# Editing a minibinder against an Acinetobacter DUF1311 domain-containing protein

The target, a DUF1311 domain-containing protein from Acinetobacter, had this sequence: MLFIFQYKSNRIKLNIFNYLLNMKKIGLSILLFLTGTSVYSESVYELAQVNCKKAATIASLAQTYRQLGIKASEATEKLMSVTVKMTNQDAREREEKQIFSIVQDAYTVSVYSDHSMKKQTISDFEERHYLECSQSFQNAIDNRNK

The starting design was a minibinder of 78 residues: MEEAFKRFVEALRKFASMAENKEELEELIKEFEEKYKSGTLTKMDVLQVADAVAKEFPSKEEAKEFEKALGEFLKVFP

Folding the sequences together gives this model.
């Protein structure tokens, strides 16, 4: 039950007590957040999640463009904007290959006239790319452990 | 980069305002802006907010306008 009387009785005492209690809660929450973020070394699976979510997001955008009738060459050009400022050549080439491959795959999918079918198609394509990326990462992890 | 960011946010809000989930999209856009101003924004954040809004496009012409704003921001974002 909240302190419904904290503002009207023993204002100084109750304010100080409530302030100290809130300071402890705030301090504990900040400590747990900082401890959580500081102790969280990025695991192989967290890295996989970040990378595979990126692939899925690019896939969703590519399929959106496909379903809206934007040409594949235009979709590729615009999505390649992701790589323009990348200075690491290996990372840039991996990203470019990923974008090119995803757009080619997206443009093999049938275009639907129904809006509900467009949304379902985009969602399914996004999920498939996430799962394919995740499986590839899992296979690489399993192979390394052997 | 500031001008491209402002144009991209204007596009995000323009198209989010037409969506059934406009309140949820506005929350995402606010978080996006906070990350930009605090220097913690990533390209992943840009792609995710763009994807959330892009799924609500009603037409090819609107998608092209948004695509231009997104591309111009991504070209200058490190």
């Amino acid at each position: 039950m909240l302190f419904i009387f904290q503002y009207k009785s023993n204002r100084i005492k109750l304010n100080i007590f409530n302030y100290l209690l809130n300071m402890k809660k705030i301090g504990l929450s900040i400590l747990l957040f900082l401890t959580g973020t500081s102790v969280y070394s990025e695991s192989v699976y967290e890295l996989a999640q970040v990378n595979c979510k990126k692939a899925a997001t690019i896939a969703s955008l590519a399929q959106t463009y496909r379903q809206l009738g934007i040409k594949a060459s235009e979709a590729t050009e615009k999505l390649m904007s992701v790589t323009v400022k990348m200075t690491n050549q290996d990372a840039r080439e991996r990203e470019e290959k990923q974008i090119f491959s995803i757009v080619q795959d997206a443009y093999t999918v049938s275009v639907y006239s129904d809006h509900s079918m467009k949304k379902q198609t985009i969602s399914d394509f996004e999920e498939r790319h996430y799962l394919e990326c995740s499986q590839s990462f899992q296979n690489a992890i399993d192979n390394r452990n052997k | 980069m500031e001008e491209a960011f402002k144009r991209f946010v204007e596009a995000l809000r323009k198209f989010a305002s037409m969506a059934e989930n406009k309140e949820e999209l506005e929350e995402l856009i606010k978080e996006f802006e906070e990350k930009y101003k605090s220097g913690t924004l990533t390209k992943m954040d840009v792609l995710q907010v763009a994807d959330a809004v892009a799924k609500e496009f009603p037409s090819k012409e609107e998608a092209k306008e948004f695509e231009k704003a997104l591309g111009e921001f991504l070209k200058v974002f490190p």

Every structure and binding effect described here was predicted by computer, and none was measured.

## The site

The binder met a largely helical target surface with its third and fourth helices and the loop between them. In helix 3, K43 and L47 lay against target V82, M44 against target K53, K54 and T57, and D51 against target T57, S60 and L61. Binder K55 and E56 formed salt bridges with target E126 and K119, respectively. Loop residue F57 rested on target L68, and helix 4 ran from target G69 and I70, past E74 and K78, to S81 and V84.

Each mutant was made from the running best, initially the starting design, and compared with it.

## F77Y

Binding was modelled for F77Y, and the edit hurt it. Binder F77, in the loop at the end of the chain, only grazed target K85, and tyrosine did the same. The added hydroxyl made the ring more polar without gaining a target partner, but the contacts did not explain the loss. The starting design remained the running best.

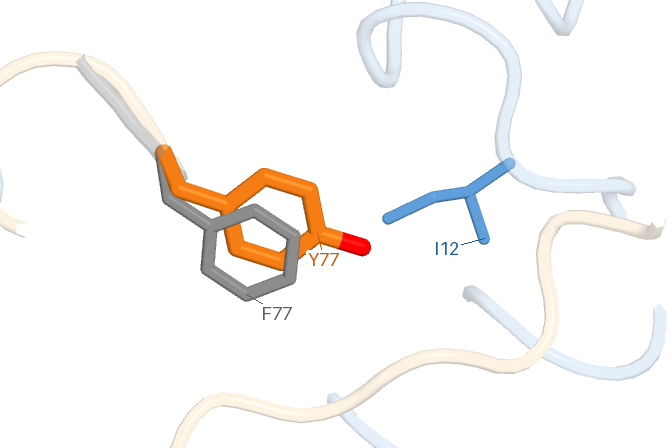
F77Y with target I12, the old binder laid onto the new pose, showing the old side chain in gray, the new one in orange and the target residue in blue. Each close-up shows one of several predicted models, with close polar atoms joined by dashes; the text goes by what most predictions agree on, which may be fewer bonds.

## A50G and K68D

Together, A50G and K68D were predicted to leave the binder holding the target more tightly. In helix 3, glycine kept alanine's faint contact with target L61. In helix 4, binder K68 had lacked a steady partner, whereas D68 formed a salt bridge with target K78. Binder K75 also gained contact with target S81.

Turning a positive charge into a negative one near a target lysine was a plausible source of the gain, although the two edits could not be separated. Both were carried forward in the new running best.

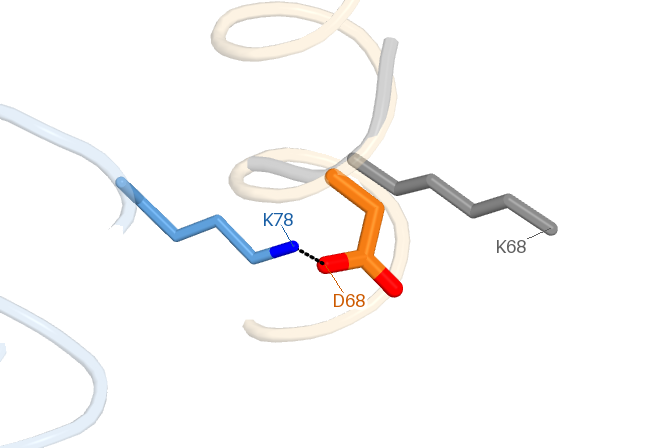
The binder's K68D edit with target K78.

## F57Q

F57Q on the target: a large predicted impairment. The phenyl ring in the binder's loop had rested on target L68, a natural pairing of hydrophobic groups. With polar glutamine, the binder could not be placed reliably, so there were no new contacts to read. The ring may have supported the interface, the shape of the loop, or both. The edit was dropped.

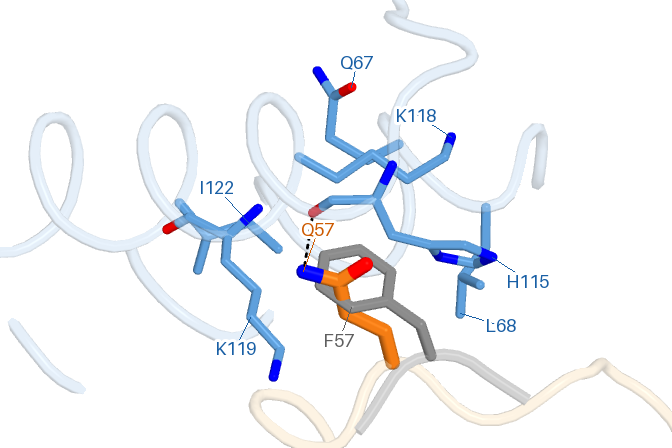
F57Q among target residues including L68, H115, K119 and I122.

## L70G

Carrying L70G, the binder was expected to attach far less firmly. L70 in helix 4 had only brushed target L61 and Y65, and glycine made no lasting contact. Elsewhere, binder K43 lost its hydrogen bond to target V82, D51 its contact with target T57, and F57 its contact with target L68. New contacts from binder L47 to target L61 and from the E56 backbone to target H115 did not compensate. Glycine probably left a cavity and loosened the helix, so L70 stayed.

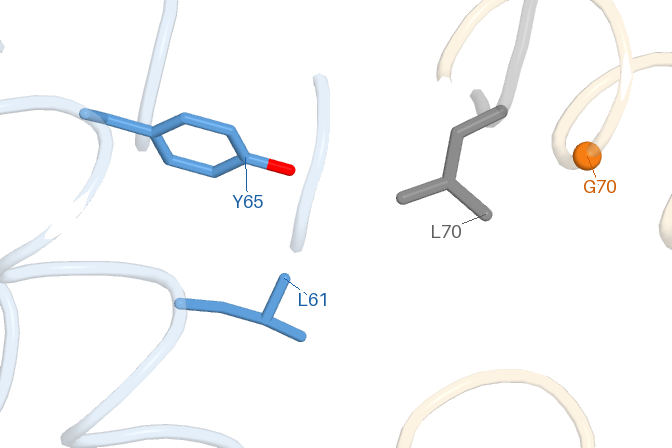
L70G beside target L61 and Y65.

## K43L

With K43L, predicted binding went sharply down. Binder K43 in helix 3 had both leaned on target V82 and hydrogen-bonded to its backbone. Leucine preserved the nonpolar contact, but its side chain had no hydrogen-bond donor, and binder K75 also lost contact with target S81. The lysine's amino group therefore seemed to matter even beside a hydrophobic residue. The running best kept K43.

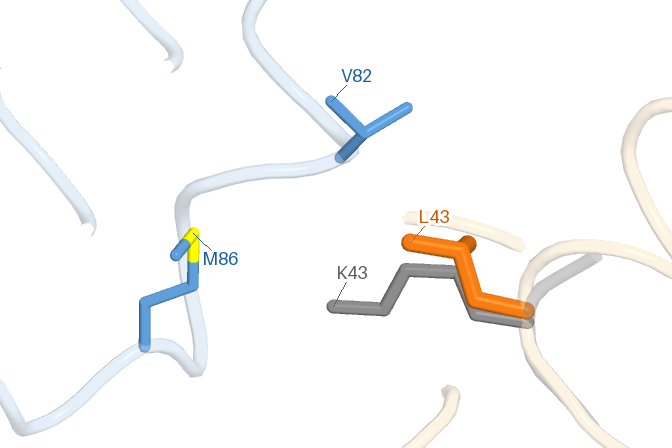
K43L with target V82 and M86.

## F57S

The computed outcome of F57S was a large loss of binding. Small, polar serine replaced the loop ring that had met target L68, and no dependable arrangement of the complex emerged. Two polar side chains of different lengths had now fared badly here, suggesting a need for phenylalanine's bulk or hydrophobicity. The mutant was set aside.

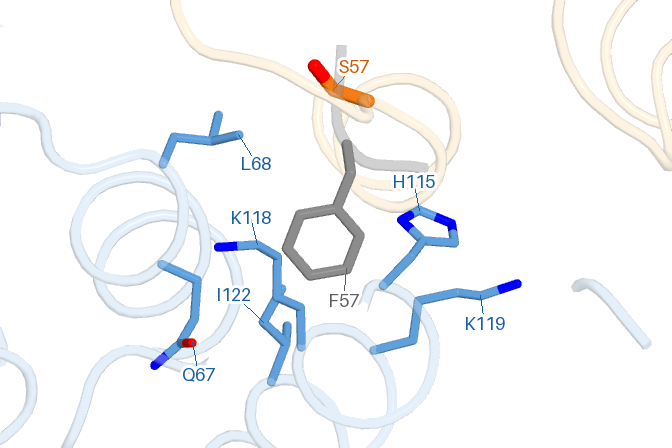
F57S with target Q67, L68, H115, K118, K119 and I122.

## D68E

Binding was modelled for D68E, which neither helped nor hurt appreciably. Glutamate, one methylene longer than aspartate, kept the salt bridge from helix 4 to target K78. The flexible lysine could apparently reach either acid. Binder F57 lost its contact with target L68 at no evident cost, a sign that this contact alone did not account for the value of F57. The running best retained D68.

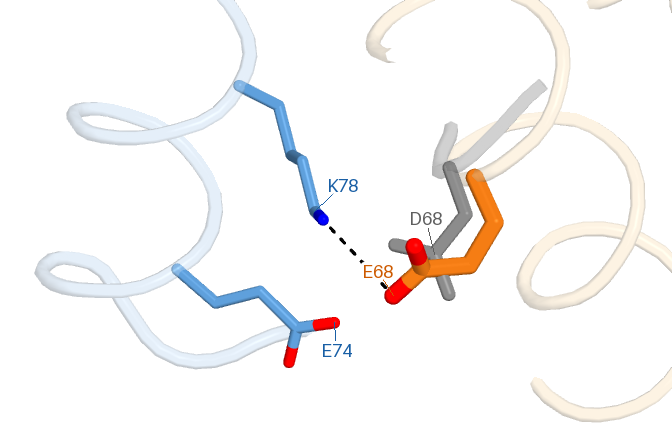
D68E alongside target E74 and K78.

## F57W

By prediction, F57W left the binder holding the target much less tightly. Tryptophan kept an aromatic group at the loop position that had touched target L68, yet the binder's placement became uncertain. Taken with glutamine and serine, this suggested a need for phenylalanine's particular size and shape, with the double ring perhaps too large. F57 was retained.

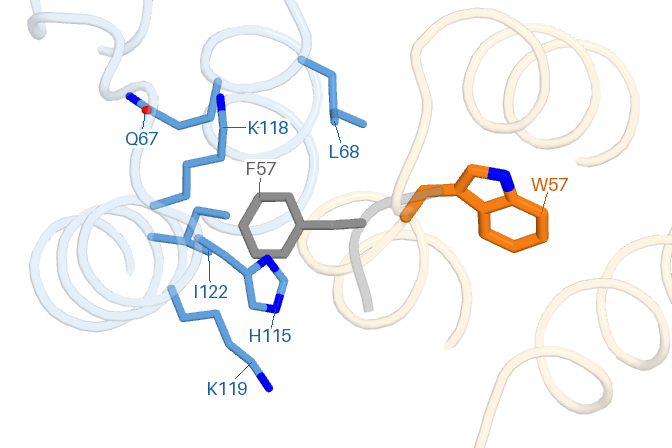
The F57W mutant laid onto the earlier design's pose, with target residues including L68, H115 and I122.

## L74S

L74S on the target: a severe impairment in modelled binding. Binder L74 in helix 4 had spanned target S81 and V82, while the shorter serine reached only S81. The contact between binder F57 and target L68 also lapsed. A hydroxyl is a poor substitute for branched hydrocarbon next to valine, and that lost hydrophobic cover was the likely cost. The edit was not kept.

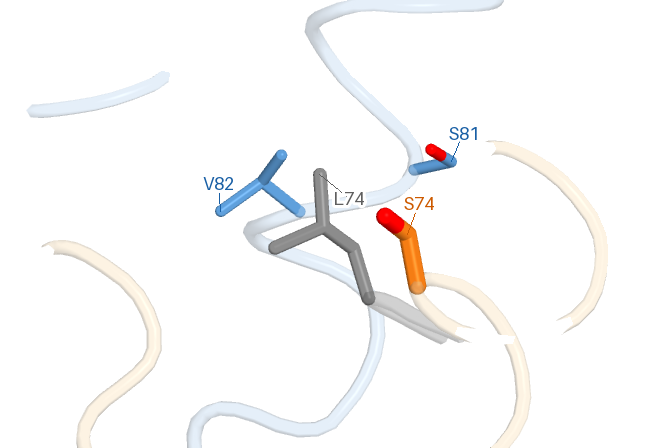
L74S against target S81 and V82.

## D51P

Carrying D51P, the binder was predicted to attach much more weakly. D51 in helix 3 had sat against target T57 and L61 and hydrogen-bonded to target S60, though it lay near the like charge of target E126. The proline mutant had no trustworthy bound position. Any relief of repulsion was probably outweighed by the missing hydrogen bond and by proline's tendency to break helices. D51 stayed.

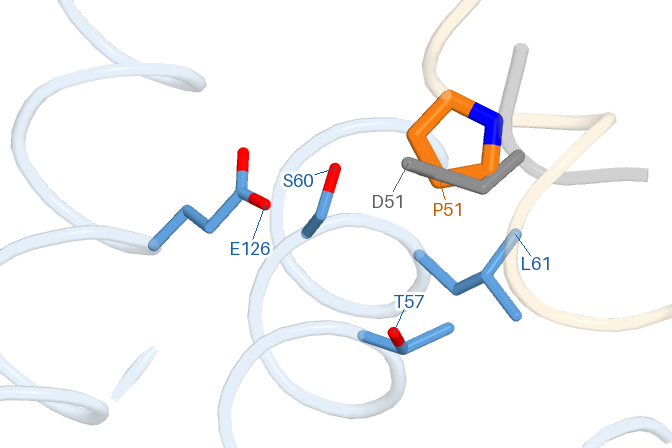
D51P with target T57, S60, L61 and E126.

## A63K

With A63K, computed binding fell steeply. The alanine in helix 4 had made only glancing contact with target L68 and I70, and with lysine the complex could not be modelled with confidence. A long, charged side chain may have found too little room beside those hydrophobic residues, since a light contact need not mean free space. The running best was unchanged.

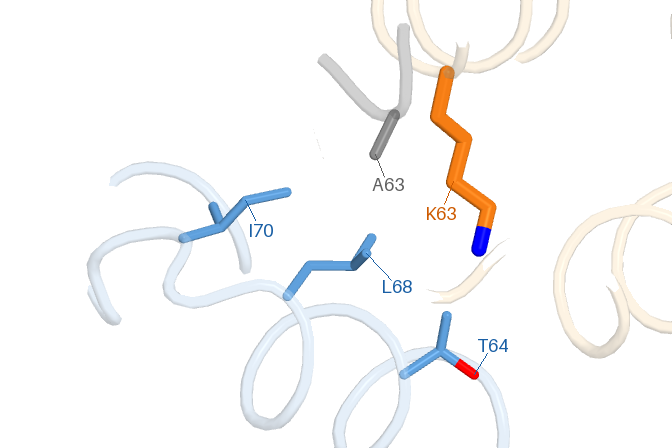
A63K near target T64, L68 and I70.

## M44L

The predicted outcome of M44L was a gain in binding. In the running best, this helix 3 methionine lay against target K53 and K54, whose long carbon chains offer nonpolar surface. Leucine met the same two residues, while binder F57 lost contact with target L68, so the contacts did not explain the gain. Being less flexible, leucine may have given up less freedom on binding. This mutant became the running best.

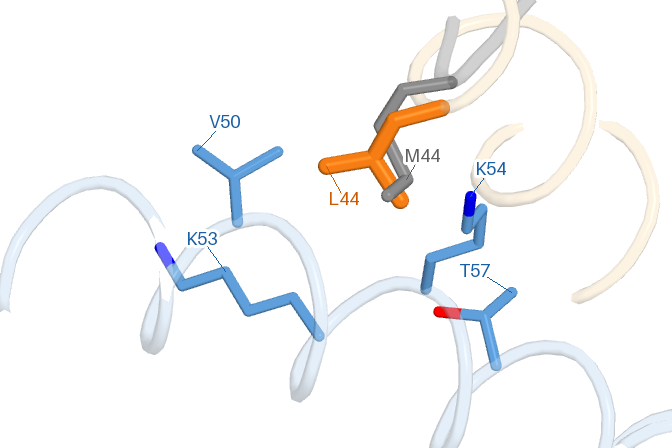
M44L with target V50, K53, K54 and T57.

## K55Q

Binding was modelled for K55Q, which hurt it badly. Binder K55 in helix 3 had formed a salt bridge with target E126, and with neutral glutamine no convincing complex was found. The positive charge may have served twice, attracting target E126 and easing its repulsion of binder D51. The edit was discarded.

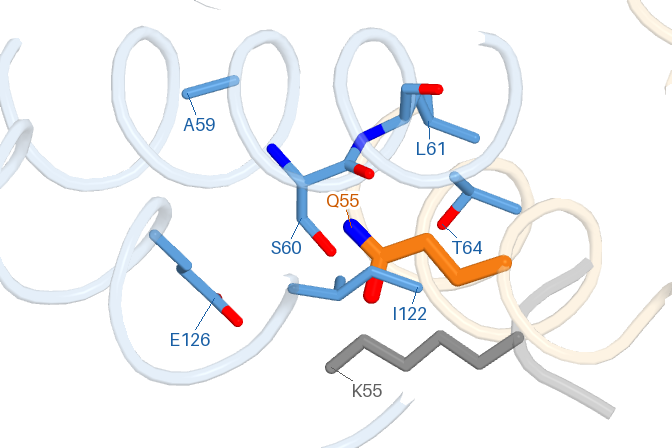
The K55Q mutant laid onto the earlier design's pose, with target residues including S60, T64, I122 and E126.

## G50K

G50K was expected to leave the binder far more loosely bound. Glycine in helix 3 had scarcely met target L61, whereas lysine lay against it and hydrogen-bonded to target Y65. However, binder D68 lost its salt bridge to target K78, and binder K75 lost contact with target S81. The new lysine may have repelled target K78 or crowded helix 4, making its own contacts a poor trade. G50 stayed in the running best.

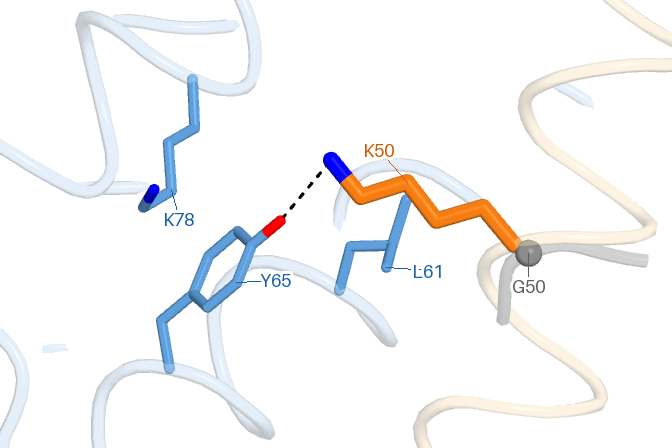
G50K among target L61, Y65 and K78.

## K55I and V76A

K55I with V76A on the target: a major predicted impairment. In helix 3, isoleucine exchanged the salt bridge to target E126 for contacts with target T64, L68 and I122. In helix 4, alanine gave up valine's marginal contact with target K85. The binder also sat differently on the target. The earlier K55Q result made the lost charge a reasonable suspect, but V76A could have contributed. Neither edit was carried forward.

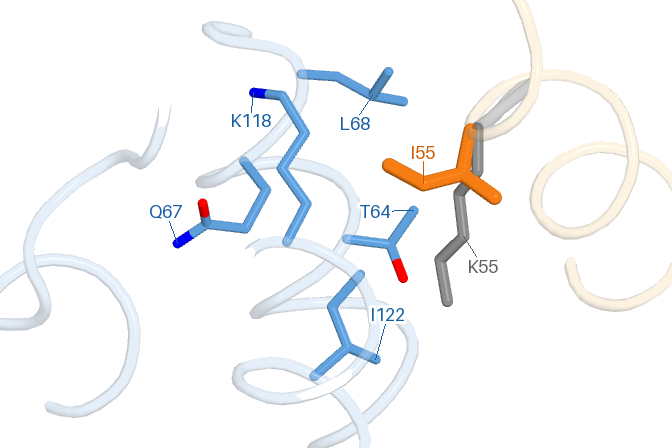
K55I with target residues including T64, L68 and I122, the old binder laid onto the new pose.

## F77W

Carrying F77W, the binder was predicted to attach far less firmly. The phenylalanine in the terminal loop had only skimmed target K85, and the tryptophan mutant's position on the target was unclear. So faint a contact explained little. Since tyrosine had also hurt, larger rings may have disturbed the binder's own packing. F77 was kept.

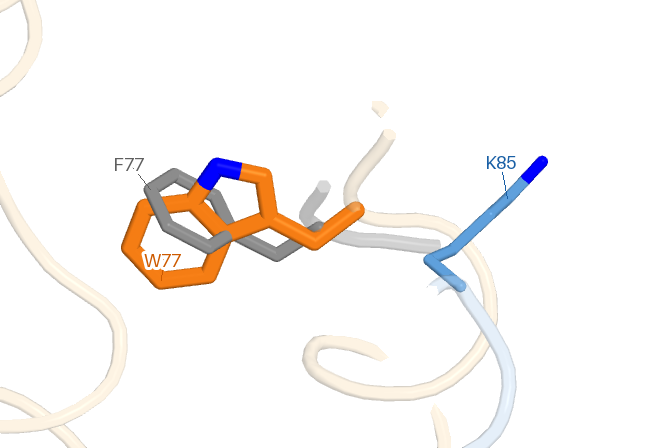
The F77W mutant laid onto the earlier design's pose, with target K85.

## P58R

With P58R, predicted binding went up. Proline, in the loop between helices 3 and 4, had lightly touched target L68, whereas arginine lay against target H115. Binder F57 regained target L68, A63 gained contact with target I70, and E67 with target E74, while binder K60 lost its hydrogen bond to the backbone of target G69.

Arginine's long side chain and flat tip can suit a histidine ring, and removing proline may also have let the loop settle differently. The mutant became the running best.

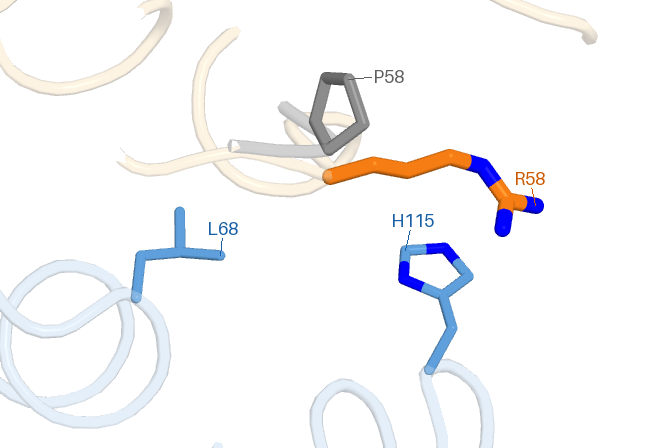
P58R with target L68 and H115.

## L44A and L74N

The modelled outcome of L44A with L74N was a heavy loss of binding. In helix 3, alanine no longer reached target K53 and K54. In helix 4, asparagine gave up target S81 and V82 and merely grazed target K85. Binder L47 lost target K54, and A63 lost target I70. Binder E67 gained a hydrogen bond to target Y65 and moved clear of the like charge of target E74, but this did not make up the difference.

Lost hydrophobic contact was the likely cause, as with L74S, though each edit's share was unknown. Both leucines stayed.

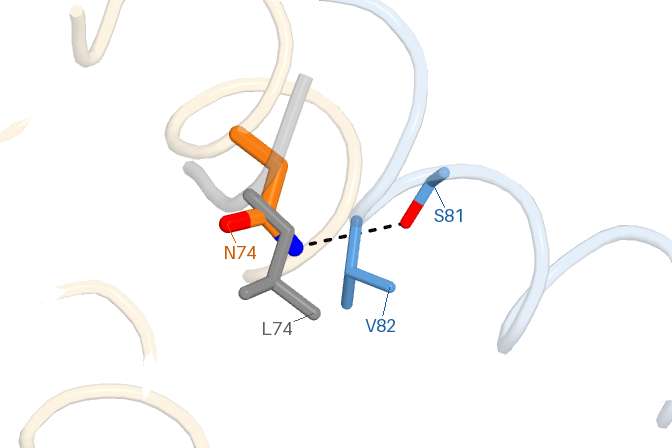
L74N with target S81 and V82.

## K55F

Binding was modelled for K55F, which hurt it greatly. In place of the salt bridge from helix 3 to target E126, phenylalanine contacted target T64, L68, H115, K118, K119 and I122, with the binder in a different orientation. Even this broad contact apparently could not replace the charge pair, consistent with the glutamine and isoleucine mutants. The running best kept K55.

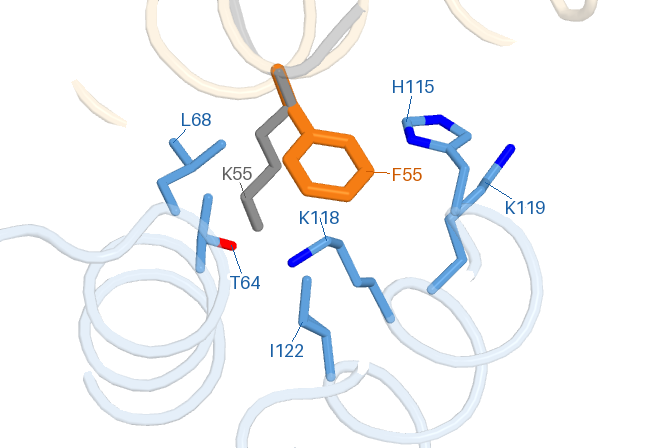
K55F with target T64, L68, H115, K118, K119 and I122, the old binder laid onto the new pose.

## The final design: M44L, A50G, P58R and K68D

The best design overall carried M44L, A50G, P58R and K68D: MEEAFKRFVEALRKFASMAENKEELEELIKEFEEKYKSGTLTKLDVLQVGDAVAKEFRSKEEAKEFEDALGEFLKVFP

It was predicted to bind far better than the starting design, and its interface was modelled with confidence.

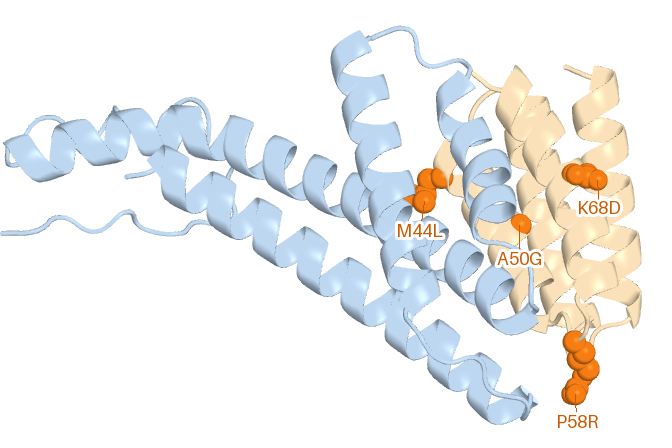
The whole final complex, with the target in pale blue, the binder in pale orange and the side chains that differ from the start as orange spheres.

## What this target wants from a binder

The predictions favored two helices with well-fitted hydrophobic side chains. Leucine suited binder position 44 against target K53 and K54, position 70 against target L61, and position 74 against target S81 and V82. Binder L47, never edited, contacted target K54, T57, I58 and V82. In the connecting loop, the favored residues were phenylalanine at 57, beside target L68, and arginine at 58, against target H115.

Among polar contacts, the predictions favored lysine at binder position 43 for the backbone of target V82, aspartate at 51 for target S60, and lysine at 55 for target E126. Either acid served at position 68, opposite target K78, although its benefit was never separated from that of A50G.

The predictions argued against putting lysine in place of the small residues at binder positions 50 and 63, placing proline at 51 or glycine at 70, replacing the interface leucines with small or polar residues, and enlarging the rings at 57 and 77. They also consistently favored keeping the charge of binder K55, even when a hydrophobic replacement touched more of the target.